How can a small protein hold a surface where hydrophobic side chains lie among acidic ones and exposed backbone? Covering the oily parts releases water, but any polar group buried with them needs a new partner. That was the problem posed to a 64-residue minibinder by a DUF4262 domain-containing protein from Microbacteriaceae. Every structure and every shift in binding here was computed, and none was checked by experiment.

The target: MGAAKVRVMDSPNERAFADLKRMVDTYGWAVRHVLGIASAAPFSYTVGLTTRGWDELLITGLPADVADVFIRNAVDEQESRGAFQPGDRTDALTESGSVALIRVDDRRGLTAAERMLGDFEALQMVWPDSSGNLPWDIGYRNTPEAQPVLGPTPRPNRAP

The starting binder, our first running best: MKLTAEELRKKTAEAGEKGDFKKYFELSRELAKVLKEEGDFKVKLPPHKELIYVPLNGNPVDVQ

Co-folded model of the target and the binder:
């Protein structure tokens, strides 16, 4: 039924990509969750927000369950307030501290977004530790490896 | 005795390294609960259906 492009190997990666593309085709955008290993923190990112005129969203260092809700809540916030910009902060996702939005300079890991969209921009949602501190703040309690930061960091705050 | 977020993060990463995805998802769910509590996140975790949407390391990227 029509010429089909048949790949000799339908790997789990190709099935996962196809499933993601189906979700993007159906809902306009979707979230890809990449599992963590000892040498690399987990991360999650959107594919498809670009077609709405918004940057894709990335969050690192969180379990997929938490990351998915953070991302979806952030998208909902953009629907009411307009697109986030680098340097923005939002209090809507946590009771203490703020989530910071920074430009993603290192987009190499967002391979499904590149494959589906070609050229794209992304913002990283940087979440605070249990004390409300971000990775560049003095007093940040997690290791840097717990939440890799893939873009330029703002100036750290100054404690008295 | 309750595992800390740091301990759960390490155990989850070990399971991921070994490809033990059943253990990975169990530990990842426990970590999600701990992080939500510690960070006071405005996140409603559904009680009984959350599967990881992309369960494979088949397309891992260097995020270091």
């Amino acid at each position: 039924m029509g010429a089909a492009k048949v790949r000799v190997m339908d790997s789990p990666n190709e099935r996962a990509f196809a499933d993601l593309k189906r979700m993007v085709d159906t809902y306009g955008w979707a979230v890809r969750h990449v599992l963590g290993i000892a040498s690399a923190a987990p991360f999650s990112y959107t594919v498809g927000l670009t077609t709405r005129g918004w940057d894709e969203l990335l969050i690192t260092g969180l379990p997929a369950d938490v990351a998915d809700v953070f991302i979806r809540n952030a998208v909902d916030e953009q629907e009411s307030r307009g697109a986030f910009q680098p340097g923005d902060r939002t209090d809507a996702l946590t009771e203490s501290g703020s989530v910071a939005l920074i430009r993603v300079d290192d987009r190499r890991g967002l391979t499904a977004a590149e494959r589906m969209l070609g050229d794209f921009e992304a913002l990283q949602m940087v979440w605070p530790d249990s004390s409300g501190n971000l990775p560049w703040d003095i007093g940040y309690r997690n290791t840097p490896e717990a939440q890799p930061v893939l873009g330029p960091t703002p100036r750290p705050n100054r404690a008295p | 005795m309750k595992l800390t977020a740091e301990e759960l993060r390490k155990k989850t990463a070990e399971a991921g390294e070994k490809g033990d995805f059943k253990k990975y998802f169990e530990l990842s769910r426990e970590l999600a609960k701990v992080l939500k509590e510690e960070g006071d996140f405005k996140v409603k975790l559904p009680p009984h259906k959350e599967l990881i949407y992309v369960p494979l390391n088949g397309n891992p990227v260097d995020v270091q």

## Variant 1

We begin with the binder substitutions A32G+K42Y. Ala32 rested on target Pro63, while Lys42 ran along target residues 91 to 95, making two hydrogen bonds to their backbone. By the model, this variant was far less likely to bind. No reliable pose emerged; glycine may have loosened the second helix, or tyrosine disturbed the loop.

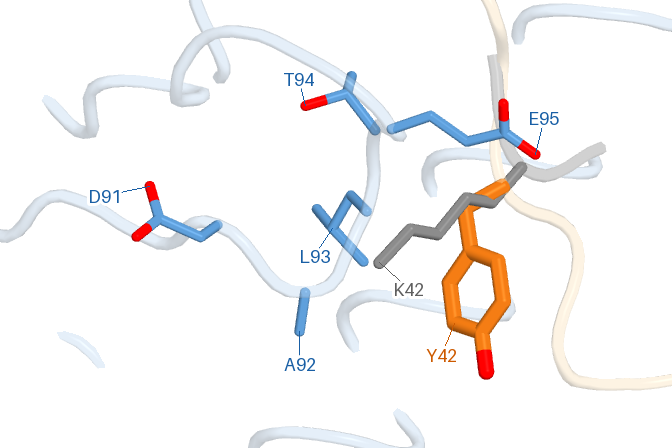
K42Y beside target Asp91 to Glu95, with the old side chain gray, the new orange and target residues blue. Dashes in these pictures mark polar contacts in a single prediction; the discussion ignores those that don't recur across predictions.

## Variant 2

Next came E17K+F41K. Glu17 hydrogen-bonded to the backbone of target Ala38, and Phe41 lay against target Val66, Phe70 and Thr94. Binding was predicted to be much less likely, with no dependable pose. Placing a charge on that largely hydrophobic patch was a plausible cause, though neither substitution was isolated.

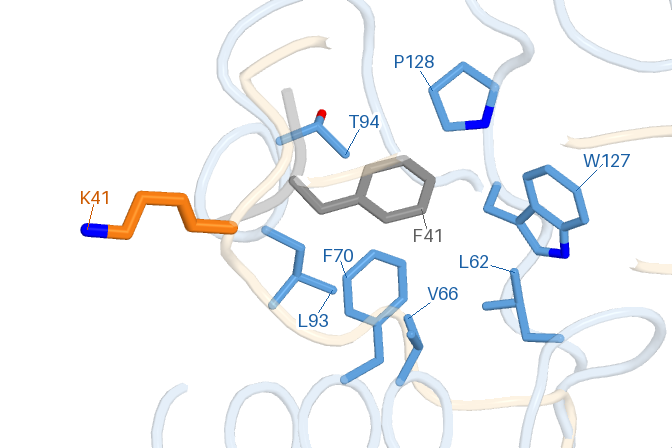
F41K laid onto the earlier pose, near target Val66, Phe70 and Thr94.

## Variant 3

Now consider Y24F+E38R+K42Q+E50L. Tyr24 touched target Leu35 and hydrogen-bonded to the Gly36 backbone, Glu38 grazed target Ser130, Lys42 held its loop contacts, and Glu50 had no regular partner. The model found binding far less likely and could not place the binder reliably. Losing the tyrosine hydroxyl was one possible cost among several.

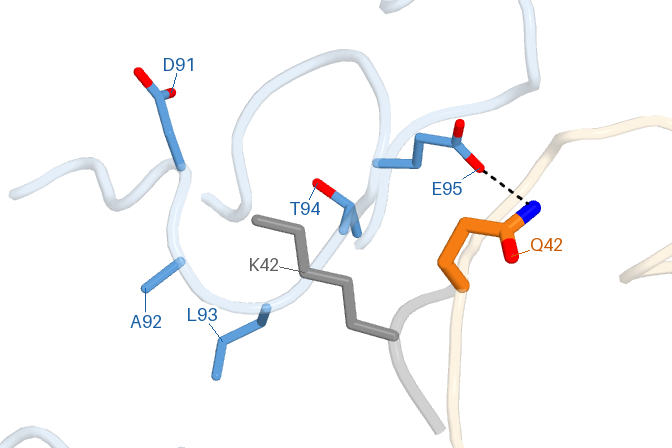
K42Q beside target Asp91 to Glu95.

## Variant 4

I52F changed a strand residue that only brushed target Ala64 and Asp65. The variant was about as likely to bind, by the model, so the start remained the running best. Yet the pose shifted: Phe52 met target Met23 and paired backbones with target His33, for no apparent net gain.

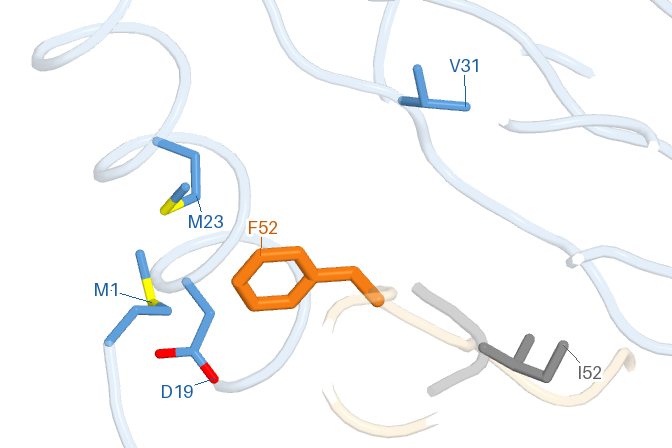
I52F near target Asp19, Met23 and Val31, with the old binder laid onto the new pose.

## Variant 5

F41K+V54I again replaced the ring on target Val66 and Phe70, along with a valine that skimmed target Ala16, His33 and Leu35. Computed binding became far less likely, and no trustworthy pose resulted. Sharing F41K with variant 2 strengthened the suspicion against that lysine.

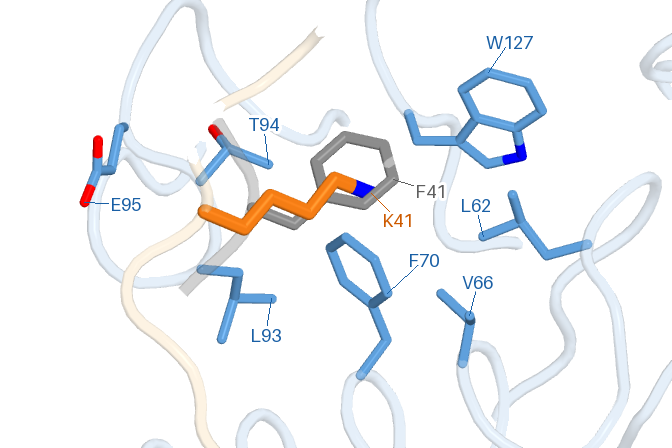
F41K among target Leu62, Val66, Phe70 and Trp127.

## Variant 6

In L31W+D40I, the old leucine sat on target Pro63, and the aspartate paired backbones with target Glu95. The model judged binding more likely, making this the running best. In a shifted pose, Trp31 spread over target Pro42 and Gly61 to Pro63, while Ile40 reached target Phe70, Trp127, Asp129 and Ser130. Either could have helped by burying more hydrophobic surface.

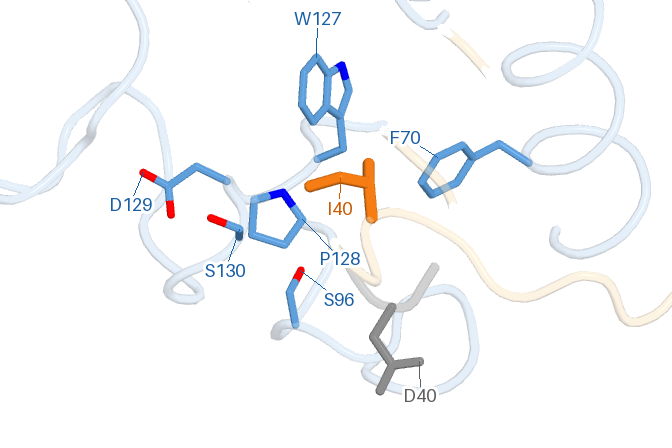
D40I near target Phe70 and Trp127 to Ser130, with the old binder laid onto the new pose.

## Variant 7

W31L+H48F removed that broad tryptophan contact and replaced a histidine with no steady partner. Predicted to be more likely to bind, it became the running best. Leu31 touched only target Pro63, but Phe48 met target Asp65, and binder Leu45 gained target Asp65 and Val66. Better loop packing may have outweighed the contacts surrendered.

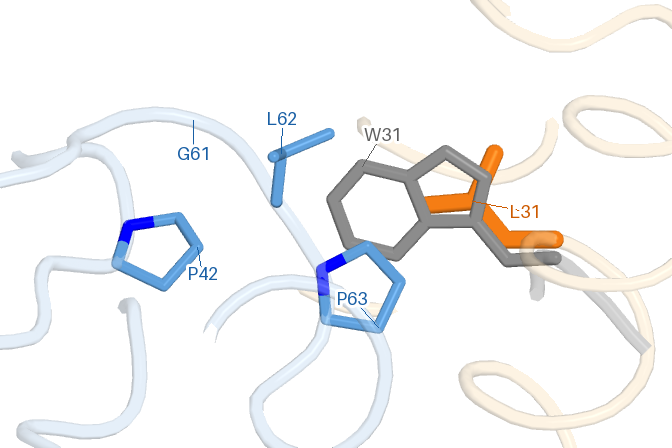
W31L beside target Pro42 and Gly61 to Pro63.

## Variant 8

E17D shortened the side chain bonded to the backbone of target Ala38. By the model, binding was less likely. Asp17 kept that bond, but binder Ala13 lost its own backbone bond to the same residue, suggesting that the shorter reach unsettled the neighboring fit.

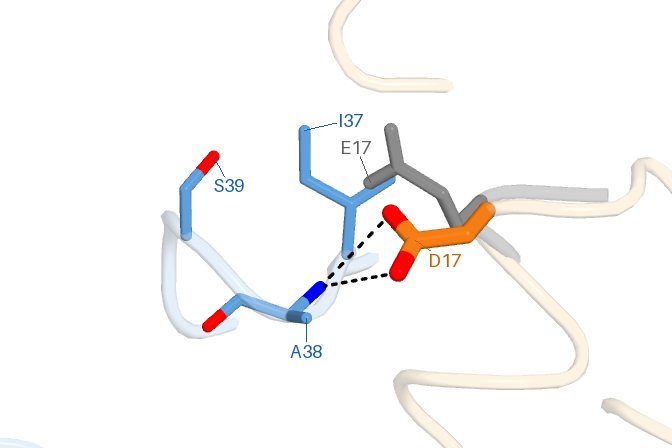
E17D beside target Ile37, Ala38 and Ser39.

## Variant 9

F41L+I52D altered the ring on target Val66 and Phe70, and an isoleucine that by now lay on target Asp19, Leu20 and Met23. The prediction made binding far less likely, without a credible pose. Aspartate probably suited that oily, partly acidic surface poorly, although the lost ring could also have mattered.

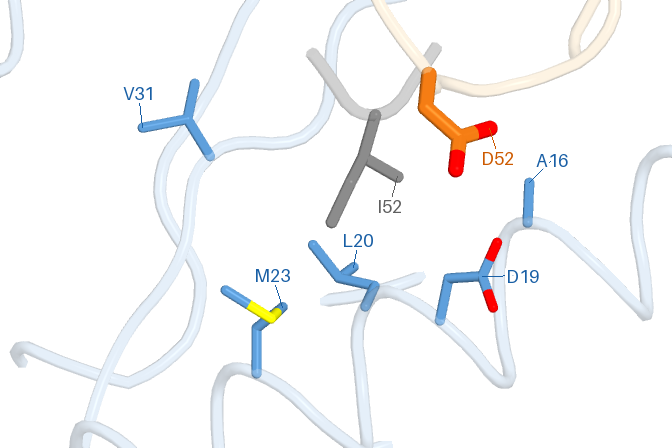
I52D laid onto the earlier pose, near target Asp19, Leu20 and Met23.

## Variant 10

Take V54I+N59I. Val54 touched target Arg32 and Val34 and paired backbones with His33 and Leu35; binder Asn59 had no lasting contact. This variant was far less likely to bind in the model. Ile54 kept the pairing but lost target Val34, and Ile59 found no partner. Such modest local changes hardly explained so large a drop.

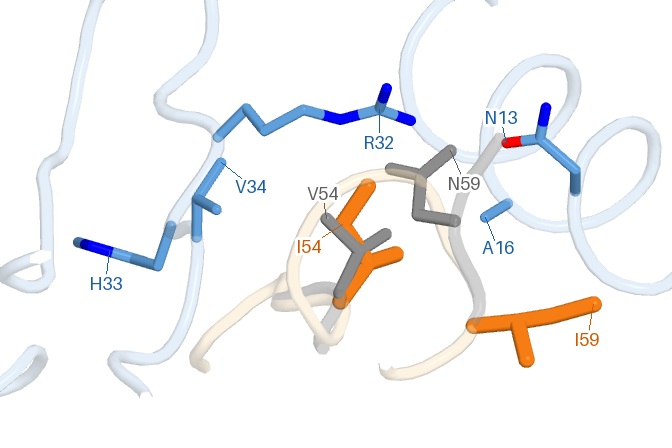
V54I+N59I with target Asn13, Ala16 and Arg32 to Val34.

## Variant 11

Then came F21I+L31W+I52L+P55D. Phe21 touched target Leu35, Leu31 target Pro63, and Ile52 the target helix around Leu20, while Pro55 grazed target Asn13 and Leu35. Binding was more likely, by the model, and all four were carried forward. Trp31 regained its wider footprint, Leu52 kept target Leu20 and the His33 pairing, and Ile21 and Asp55 made only glancing contacts. Tryptophan was a tempting explanation, but variant 7 had improved while removing it.

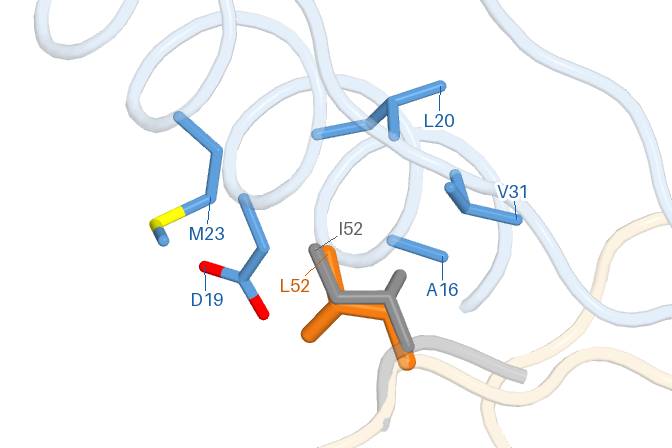
I52L near target Asp19, Leu20 and Met23.

## Variant 12

I40V+V54I trimmed the residue on target Trp127, Asp129 and Ser130 and enlarged the one on target Arg32 and Val34. The model rated the pair less likely to bind. Val40 lost target Asp129, while Ile54 kept its partners. Thinner packing at 40 or crowding at 54 might have been responsible.

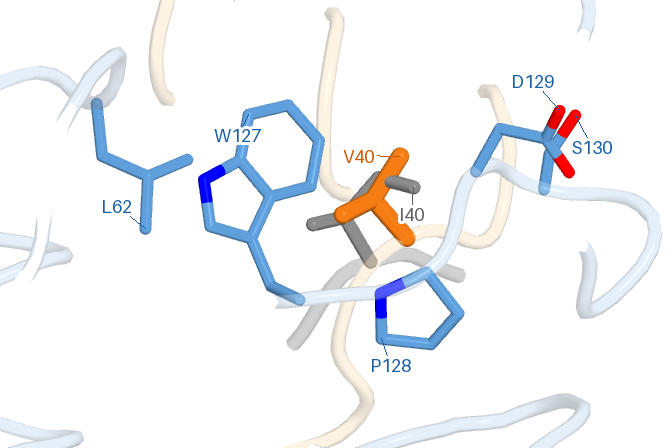
I40V beside target Leu62 and Trp127 to Ser130.

## Variant 13

F48E replaced the ring lying on target Asp65 with an acid. It came out more likely to bind, by the model, and became the running best. Glu48 sat near the like charge of that aspartate, which should repel it. Binder Pro46 gained target Asp68, but the contacts did not really explain the improvement.

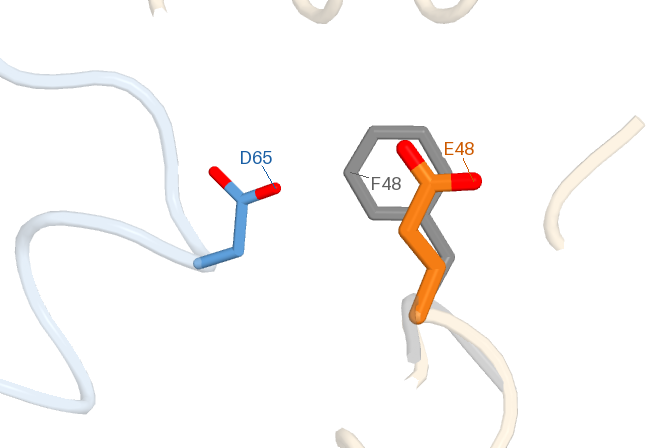
F48E beside target Asp65.

## Variant 14

E48K+L52N reversed that charge and replaced the leucine on target Leu20. The predicted chance of binding fell. Lys48 made no stable contact, while Asn52 added hydrogen bonds to target Arg32 and the Ala16 backbone. Perhaps those bonds did not repay stripping water from an amide, or the loosened contacts of binder Pro46 mattered more.

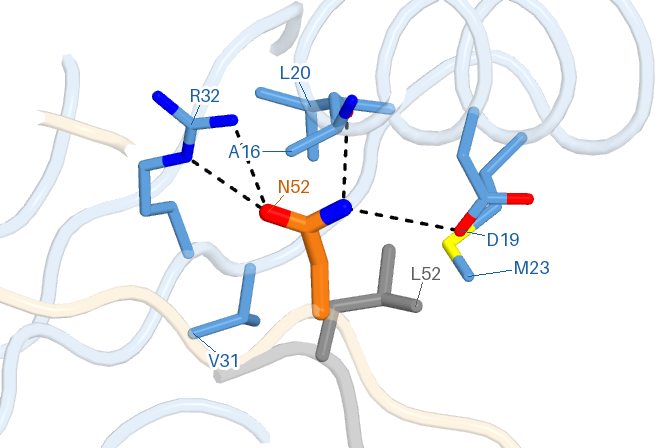
L52N among target Ala16, Leu20, Met23 and Arg32.

## Variant 15

L45S removed a side chain spanning target Asp65, Val66 and Val69. By the model, this left the design less likely to bind. Ser45 merely grazed target Asp76, so lost hydrophobic packing was the probable cause.

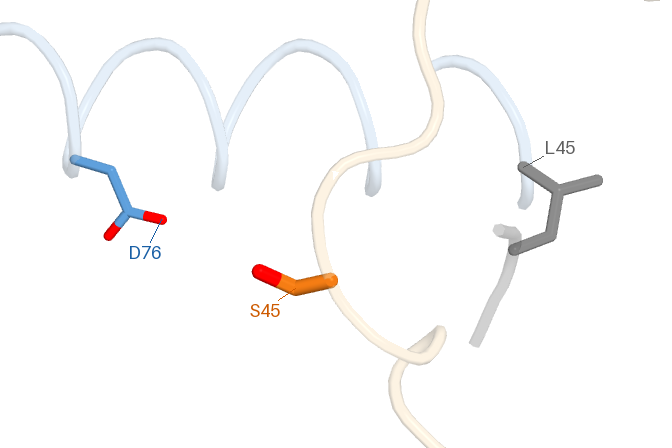
L45S with target Asp76, the old binder laid onto the new pose.

## Variant 16

E17Y replaced the glutamate that touched target Ile37 and hydrogen-bonded to Ala38. The modelled likelihood of binding was essentially unchanged, and the running best stood. Tyr17 only brushed target Gly36 and Ala38, but new hydrogen bonds, from binder Gly16 to target Ala38 and binder Glu6 to target Thr143, may have compensated.

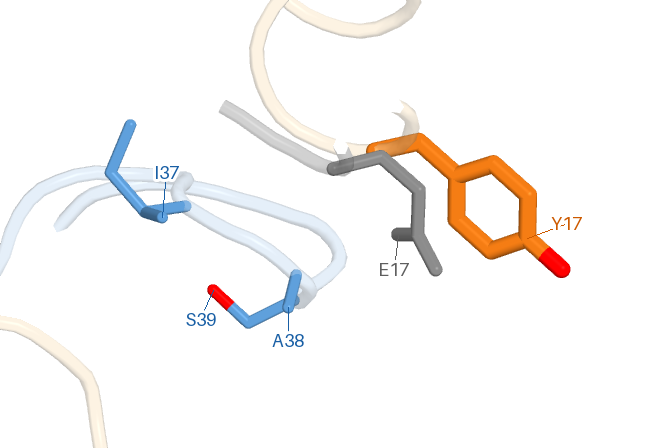
E17Y beside target Ile37, Ala38 and Ser39.

## What the predictions favored

The overall best was variant 13, predicted to be far more likely to bind than the start. It carried F21I+L31W+D40I+H48E+I52L+P55D.

Its sequence: MKLTAEELRKKTAEAGEKGDIKKYFELSREWAKVLKEEGIFKVKLPPEKELLYVDLNGNPVDVQ

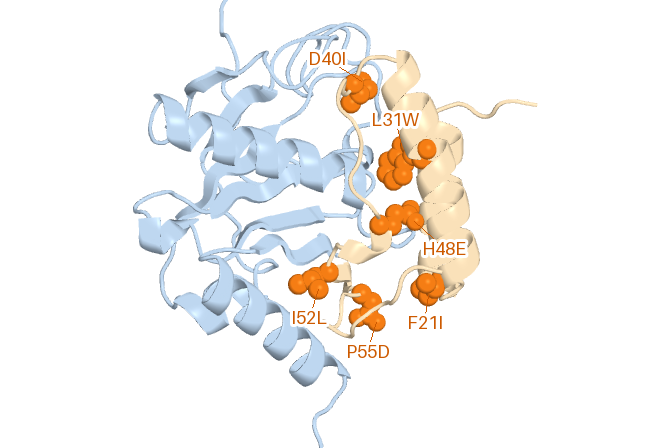
The final complex, with the target pale blue, the binder pale orange and side chains differing from the start as orange spheres.

So what did this target want? The predictions favored hydrophobic packing arranged around backbone hydrogen bonds. Binder Leu52 and Val54 paired with the target backbone at His33 and Leu35. In the binder's loop, Ile40 met target Trp127, Phe41 covered target Val66 and Phe70, and Leu45 reached target Val66 and Val69. From the helices, Tyr24 and Glu17 held the target backbone at Gly36 and Ala38, and tryptophan or leucine at 31 covered target Pro63.

Single substitutions gave the firmest advice: the model preferred leucine to serine at 45, glutamate to aspartate at 17 (where tyrosine was tolerated), and, for unclear reasons, glutamate to phenylalanine at 48. Lysine at 41, aspartate or asparagine at 52, and isoleucine at 54 looked worth avoiding, although each was seen only alongside another substitution.